# Designing a minibinder for the Gnt-I transcriptional repressor

The target is the Gnt-I transcriptional repressor of the gluconate utilization system in Gammaproteobacteria. Its sequence, possibly a single domain, is: MIEVAGIPVVELMDSRSPCLDIAVGFDNFEAARQMTAAIIARGHRHVAYLGARLDERTIIKQKGYEQAMLDAGMTPYSVMVEQSSSYSSGIELMRQARREYPQLDGIFCTNDDLAVGAAFECQRLGLKIPDDMAIAGFHGHDIGQVMEPRLASVLTPRERMGRIGAERLLARIRGEAITPKMLDLGFTLSPGGINLN

The starting binder has 90 residues: SSPLEQAVFVAAYFVAELLSQGDDDFDDDRKIRLAVGPVSPDEIEPDRPGEPTYRNDDFSLDITRLSDDALLLRFRDRDGEEYAGLIRFI

Modelled complex:
């Protein structure tokens, strides 16, 4: 096994949780909170969170979703599977969510894979996105941008994050001070089929 | 720049490419942890076939999946020096 003790380490994808050395990422809680709030602002009242595995970031995003629901006086509902995210698990999660919450009219998914799967299930059932079911994912992967209707998603600066992470890791290796140790690169919301204002 | 610095740039470029892709082999729900440093050959025990090799005039890169949670990037420069990048999904 590679020994990592005493070797500089960069962590990516989260800027808010404690890290081993340095981190470059974004605020997962706030991203999830804002995307859920956008679904609610469009008029959807029965919104669920779909997740896969209990990864730290999936749990943080769940908490952001829950905060937006509670701020709006709504009851949170989450449906989770044990396996990793895939289009297939997105389909199954959508089926399970509709069985458990028949009035469901919106979902926020931990990532675009689940959201794409959920969207395919809605299309199979003849449900209109977003009017019958608002669907939003996370990261802004290309498959969601070419779908009809386009998938709403949180756009994360993944390419910039990798490059900046490298630059900061190199500075750390050179013995330079890294400030801040946890760098937040932000995110934006893509409206997709939600028509966010 | 030193061979280690080049290895870090190559490892980070590969991570940036992984993060840009939405393919089935990458689960972007997890944090990514990247470290680059010297590697003892006796410490490496790959579980899975590696990713495609990249090379140019200055170095070669071999990518090996060690597990569902780890990728090993092996760098070899023109002088035969070897470095490794470890990518963990956490």

The site spans a target strand around Val10 to Leu12, a helical face from Arg158 to Arg174, and a polar region including Arg53, Arg57 and His139. The binder meets these with its first strand, its first helix and the aspartate-rich loop between them, respectively. All structures and outcomes here are model predictions, untested by experiment. Each variant is made from the parent sequence, meaning the best design so far.

1. How should the Leu19 to Met variant rank against the parent sequence? The prediction puts them level, so leucine stays. In the binder's first helix, both residues rest against target Met13 and Arg158 and make a backbone hydrogen bond to Arg158. Methionine loses the contact with target Met161, but one flexible hydrophobic side chain appears to stand in adequately for the other.

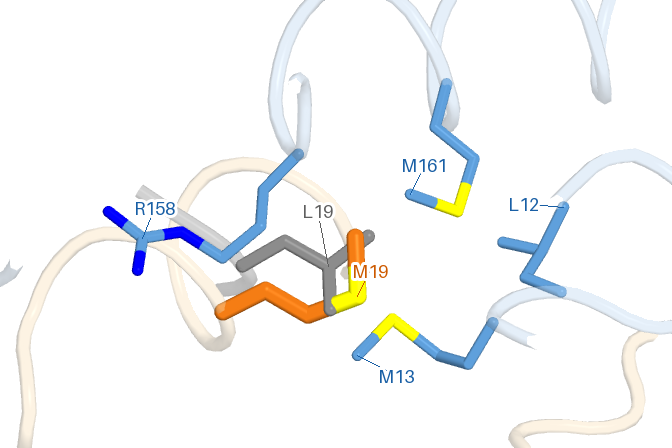
Leu19 to Met beside target Met13, Arg158 and Met161, with the old side chain gray, the new one orange and target residues blue. The close-ups each come from a single predicted structure, whose polar contacts are dashed; the discussion ignores those that don't recur across predictions.

2. Is it true that Ala12 to Gly with Ser20 to Glu strengthens binding? Yes, predicted binding improves, and both helix substitutions are carried forward. Ala12 lies against target Ala166, which glycine only grazes. Ser20 hardly reaches the target, whereas glutamate forms a salt bridge and a backbone hydrogen bond with target Arg158. Closer engagement of that arginine may help, but neither substitution is tested alone.

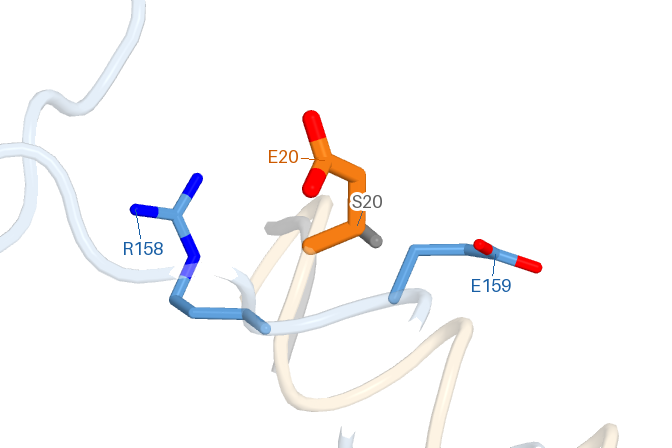
Ser20 to Glu, with target Arg158 and Glu159.

3. Does Arg30 to Asp impair binding? Yes, modelled binding is severely impaired. In the binder's loop, Arg30 lies against target Arg53 and Asp55, despite sharing the former's charge. With aspartate, the binder cannot be placed reliably. A fourth consecutive aspartate may repel target Asp55 or disturb the loop, while offering less surface for packing.

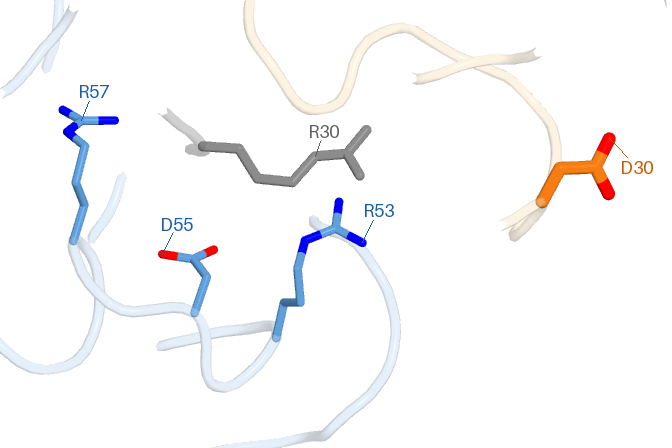
Arg30 to Asp, laid onto the earlier pose, with target Arg53, Asp55 and Arg57.

4. Where does the Glu20 to His variant land relative to the parent sequence? It is computed to be on par, and glutamate stays. Histidine keeps the backbone hydrogen bond to target Arg158 but gives up the salt bridge. Another bridge, from binder Arg88 to target Glu3, also disappears, suggesting that neither charge pair is essential.

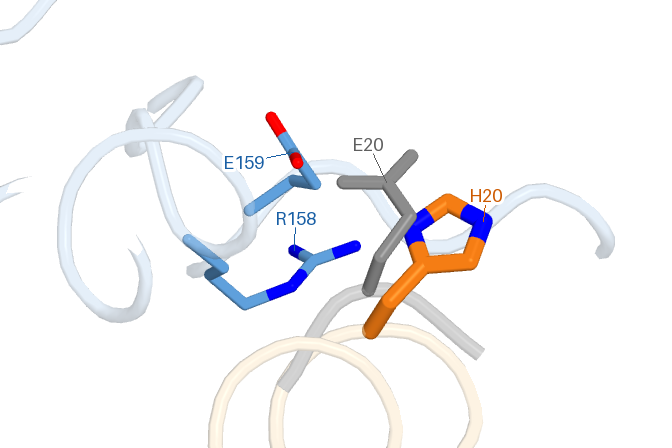
Glu20 to His, with target Arg158 and Glu159.

5. How should Leu19 to Phe with Glu43 to Ala be ranked? Its predicted place is below the parent sequence. Phenylalanine keeps leucine's contacts and adds target Met161, while loop position 43 only brushes target Met1 either way. Elsewhere, binder Leu86 and Arg88 lose their contacts with target Glu3. Those losses or the rigid ring could be responsible; an added hydrophobic contact does not guarantee a gain.

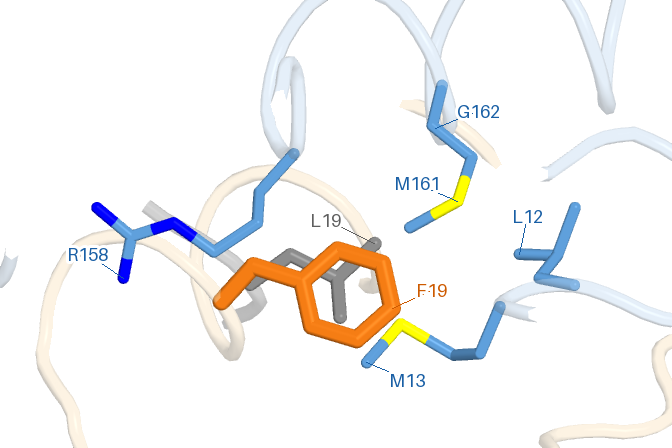
Leu19 to Phe, with target Met13, Arg158 and Met161.

6. Do Glu20 to Ser and Asp28 to Pro together strengthen binding? No, it is expected to be far weaker. Binder Asp28 hydrogen-bonds to target Arg57 and His139 through its backbone and to His141 through its side chain. Proline holds no lasting contact, the binder shifts, and its neighbouring aspartates lose contacts too. Ser20 trades target Arg158 for a backbone bond to His141. Disruption of the loop is a plausible cause, though both substitutions may contribute.

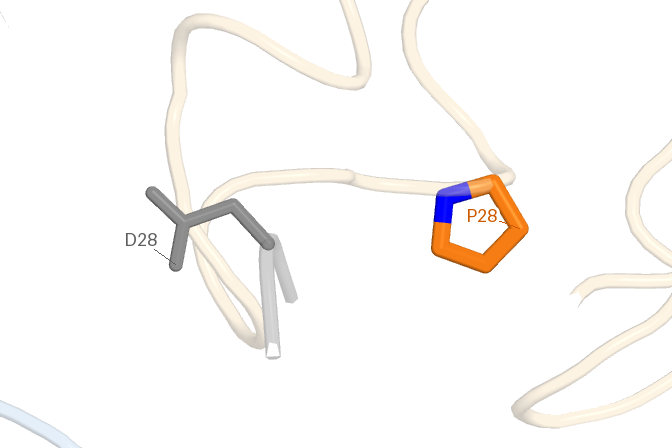
Asp28 to Pro, with the old binder laid onto the new pose.

7. Does Glu20 to Thr weaken binding? No, predicted binding is left intact, though without a gain the parent sequence stands. Like histidine, threonine keeps the backbone hydrogen bond to target Arg158 without a salt bridge, and binder Ala84 picks up target Ile2. The backbone interaction may matter more here than the charge.

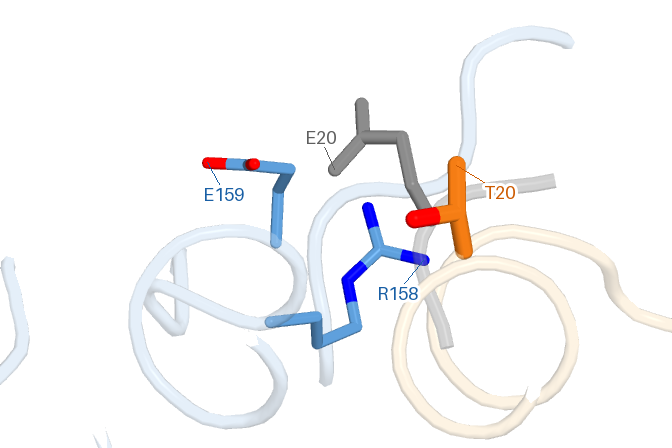
Glu20 to Thr, with target Arg158 and Glu159.

8. Where does Asp28 to Pro with Glu51 to Leu land? The model places it below the parent sequence. Loop position 51 has no persistent target contact in either form. Pro28 this time retains a backbone bond to target Arg57 and rests on His139, but the hydrogen bonds to His139 and His141 vanish. Proline has neither a backbone NH nor a carboxylate, which probably makes it a poor partner for this polar region.

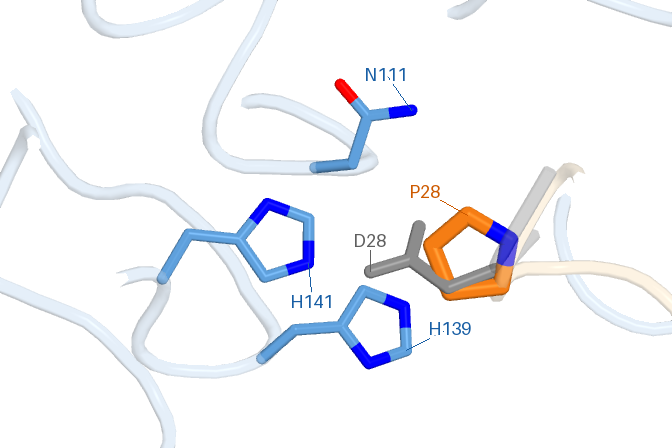
Asp28 to Pro, with target Asn111, His139 and His141.

9. How does Glu5 to Pro with Arg33 to Ile rank against the parent sequence? It falls far below in the prediction. Position 5 still touches target Leu170 but loses its salt bridge to Arg174. On the binder's strand, Ile33 still touches target Glu11 but loses arginine's salt bridge to it and the packing against target Val9 and Leu20. Lost charge pairing and reach could explain the drop, and proline may also strain the helix.

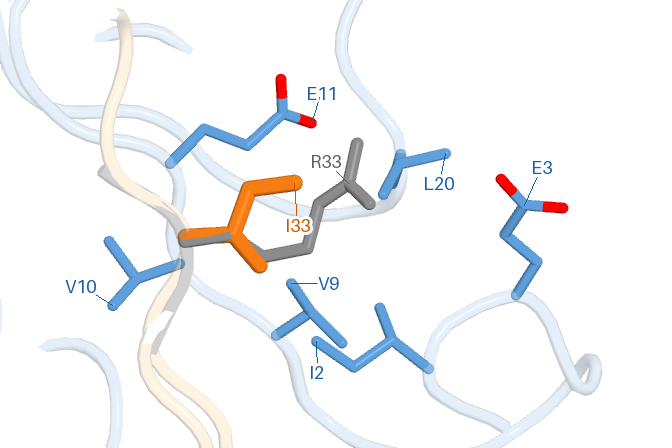
Arg33 to Ile, with target Val9, Glu11 and Leu20.

10. Is it true that Leu19 to Met with Lys31 to Met strengthens binding? No, computed binding gets much weaker. Lys31, on the binder's first strand, forms salt bridges with target Glu11 and Glu56 and leans on Asp14 and Arg57. Neutral Met31 keeps none of this, and the pose shifts. Met19 still packs but loses its backbone bond to target Arg158. Since Met19 alone is tolerated in the first variant, suspicion falls on the missing lysine.

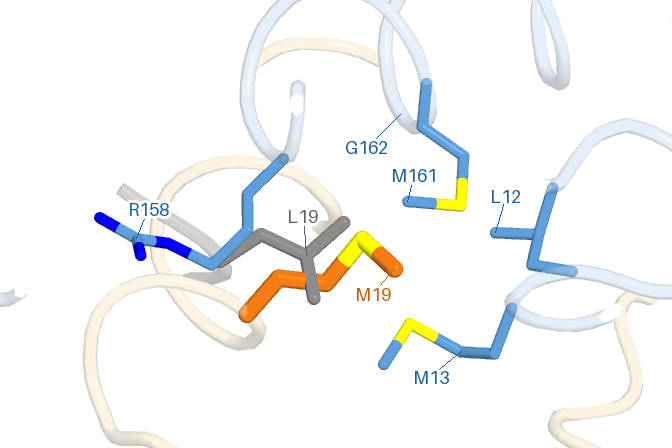
Leu19 to Met, with target Leu12, Met13, Arg158 and Met161.

11. Does Ala35 to Tyr with Glu43 to Met impair binding? No, modelled binding is essentially unchanged, and neither substitution is kept. Tyrosine extends the strand's contact from target Ile2 to Ile7, and Met43 also reaches Ile2, while binder Leu86 loses target Glu3. Extra packing near the target's N terminus seems to bring little net benefit.

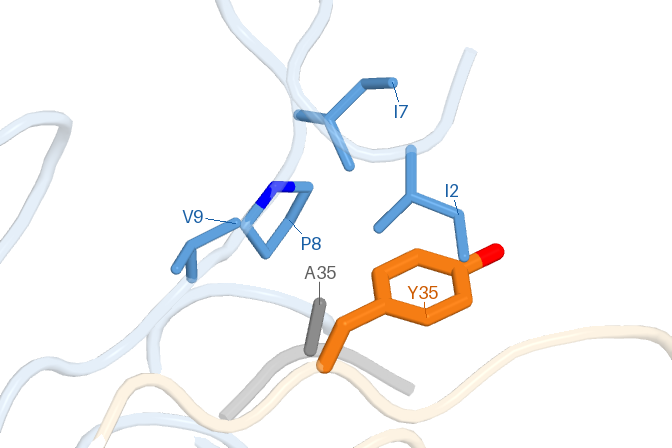
Ala35 to Tyr, with target Ile2, Ile7, Pro8 and Val9.

12. Where does Phe9 to Arg with Arg30 to Glu land? It is predicted to fall below the parent sequence. The binder's helix loses the Phe9 contact with target Leu170, and its loop loses the Arg30 contacts with target Arg53 and Asp55. Neither replacement finds a stable partner, and the binder sits differently. An acid at position 30 again accompanies a loss, although putting a charge opposite a leucine may also hurt.

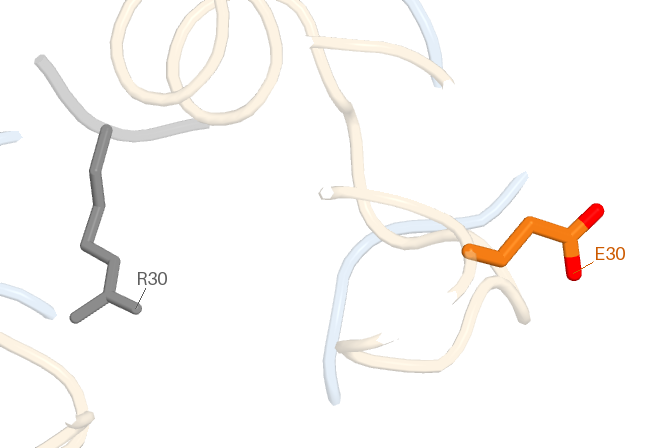
Arg30 to Glu, with the old binder laid onto the new pose.

13. How should Glu5 to Gln with Ile90 to Val be ranked? The model puts it above the parent sequence, and both substitutions are carried forward. Gln5 stays against target Leu170 and replaces the salt bridge to Arg174 with a hydrogen bond. Position 90, in the last strand, has no regular target contact before or after. Binder Phe9 gains target Ala166, and binder Asp27 bonds to target Ser85 and Asn111 as its neighbour Asp29 loses contacts with them. This rearrangement may underlie the gain, which cannot be assigned to either substitution.

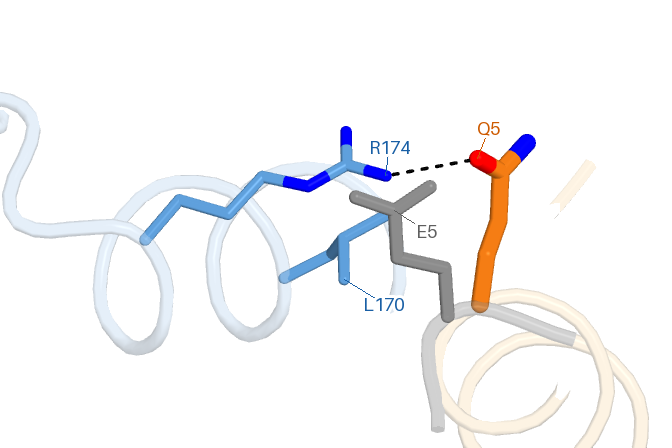
Glu5 to Gln, with target Leu170 and Arg174.

14. Does Leu19 to Met strengthen binding in this parent sequence? Yes, predicted binding improves, and methionine is kept. It preserves leucine's contacts with target Met13 and Arg158 and adds Leu12 and Met161. Its longer, unbranched chain apparently fills this hydrophobic patch more fully. The same substitution makes little difference in the starting design, so its value seems to depend on the surrounding sequence.

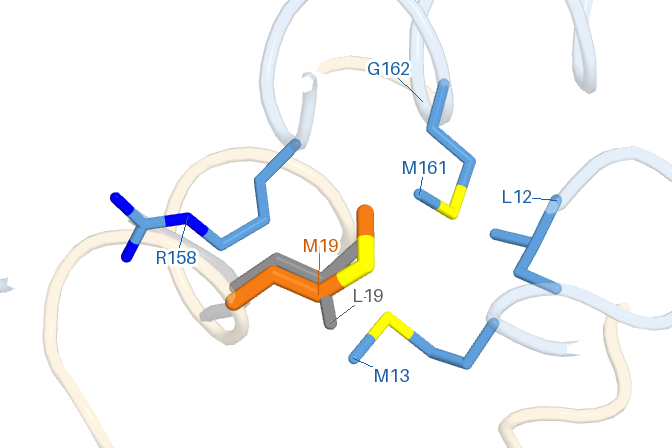
Leu19 to Met, among target Leu12, Met13, Arg158 and Met161.

15. Does Phe9 to Ala with Arg88 to Glu impair binding? Yes, it is expected to weaken. Binder Phe9 covers target Ala166, Glu167 and Leu170, and alanine holds none of them. In the last strand, Glu88 keeps the contact with target Ile2 and adds hydrogen bonds to the backbone of Met1 and Ile2, while binder Arg33 loses a salt bridge to target Glu3. The new bonds apparently fail to offset the missing ring and charge pair.

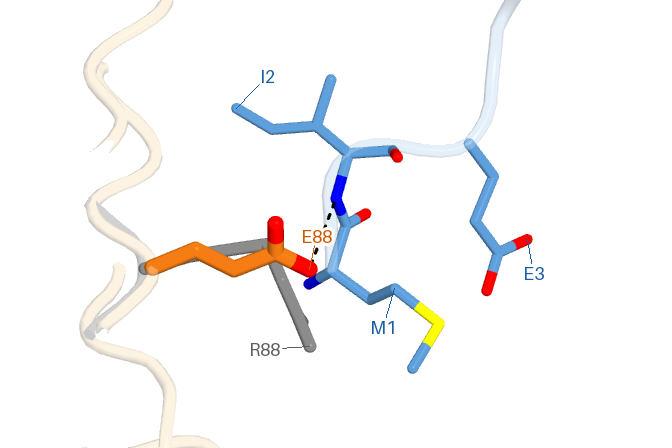
Arg88 to Glu, with target Met1, Ile2 and Glu3.

16. Where does the Leu34 to Lys variant land? Its computed rank is far below the parent sequence. Binder Leu34 pairs backbone to backbone with target Val10 and nestles against Val10 and Leu169. Lysine makes no lasting contact, and the binder adopts another pose. The cost of burying a charge among hydrophobic residues probably undoes the strand pairing here.

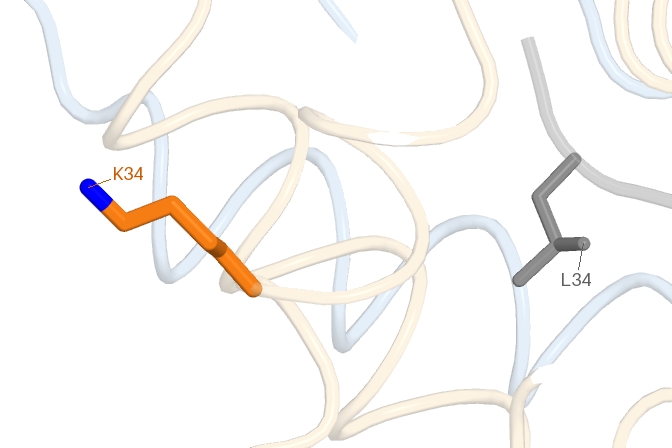
Leu34 to Lys, with the old binder laid onto the new pose.

The best design is variant 14, carrying Glu5 to Gln, Ala12 to Gly, Leu19 to Met, Ser20 to Glu and Ile90 to Val. It is predicted to bind far better than the start, with moderate confidence in the modelled interface. Its sequence is: SSPLQQAVFVAGYFVAELMEQGDDDFDDDRKIRLAVGPVSPDEIEPDRPGEPTYRNDDFSLDITRLSDDALLLRFRDRDGEEYAGLIRFV

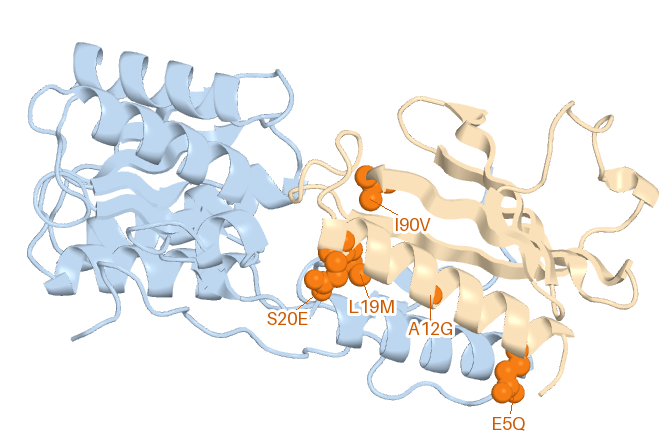
The final complex, with the target pale blue, the binder pale orange and side chains that differ from the start as orange spheres.

What, then, does this target want from a binder? The predictions favor a strand whose Ile32 and Leu34 pair with the backbone of target Leu12 and Val10. Binder position 34 does best hydrophobic, with long, positive side chains at 31 and 33 facing target Glu11 and nearby acids. In the loop, they favor keeping the hydrogen-bonding aspartates at 27 to 29 and arginine at 30.

On the binder's helix, the favored combination has phenylalanine at 9, glycine at 12, methionine at 19, and glutamine at 5 to hydrogen-bond with target Arg174. Position 20 accepts glutamate, histidine or threonine. The clearest things to avoid are lysine at 34 and aspartate at 30. Paired substitutions also argue, less directly, against proline at 5 or 28, removing the ring at 9, and neutralizing 31 or 33.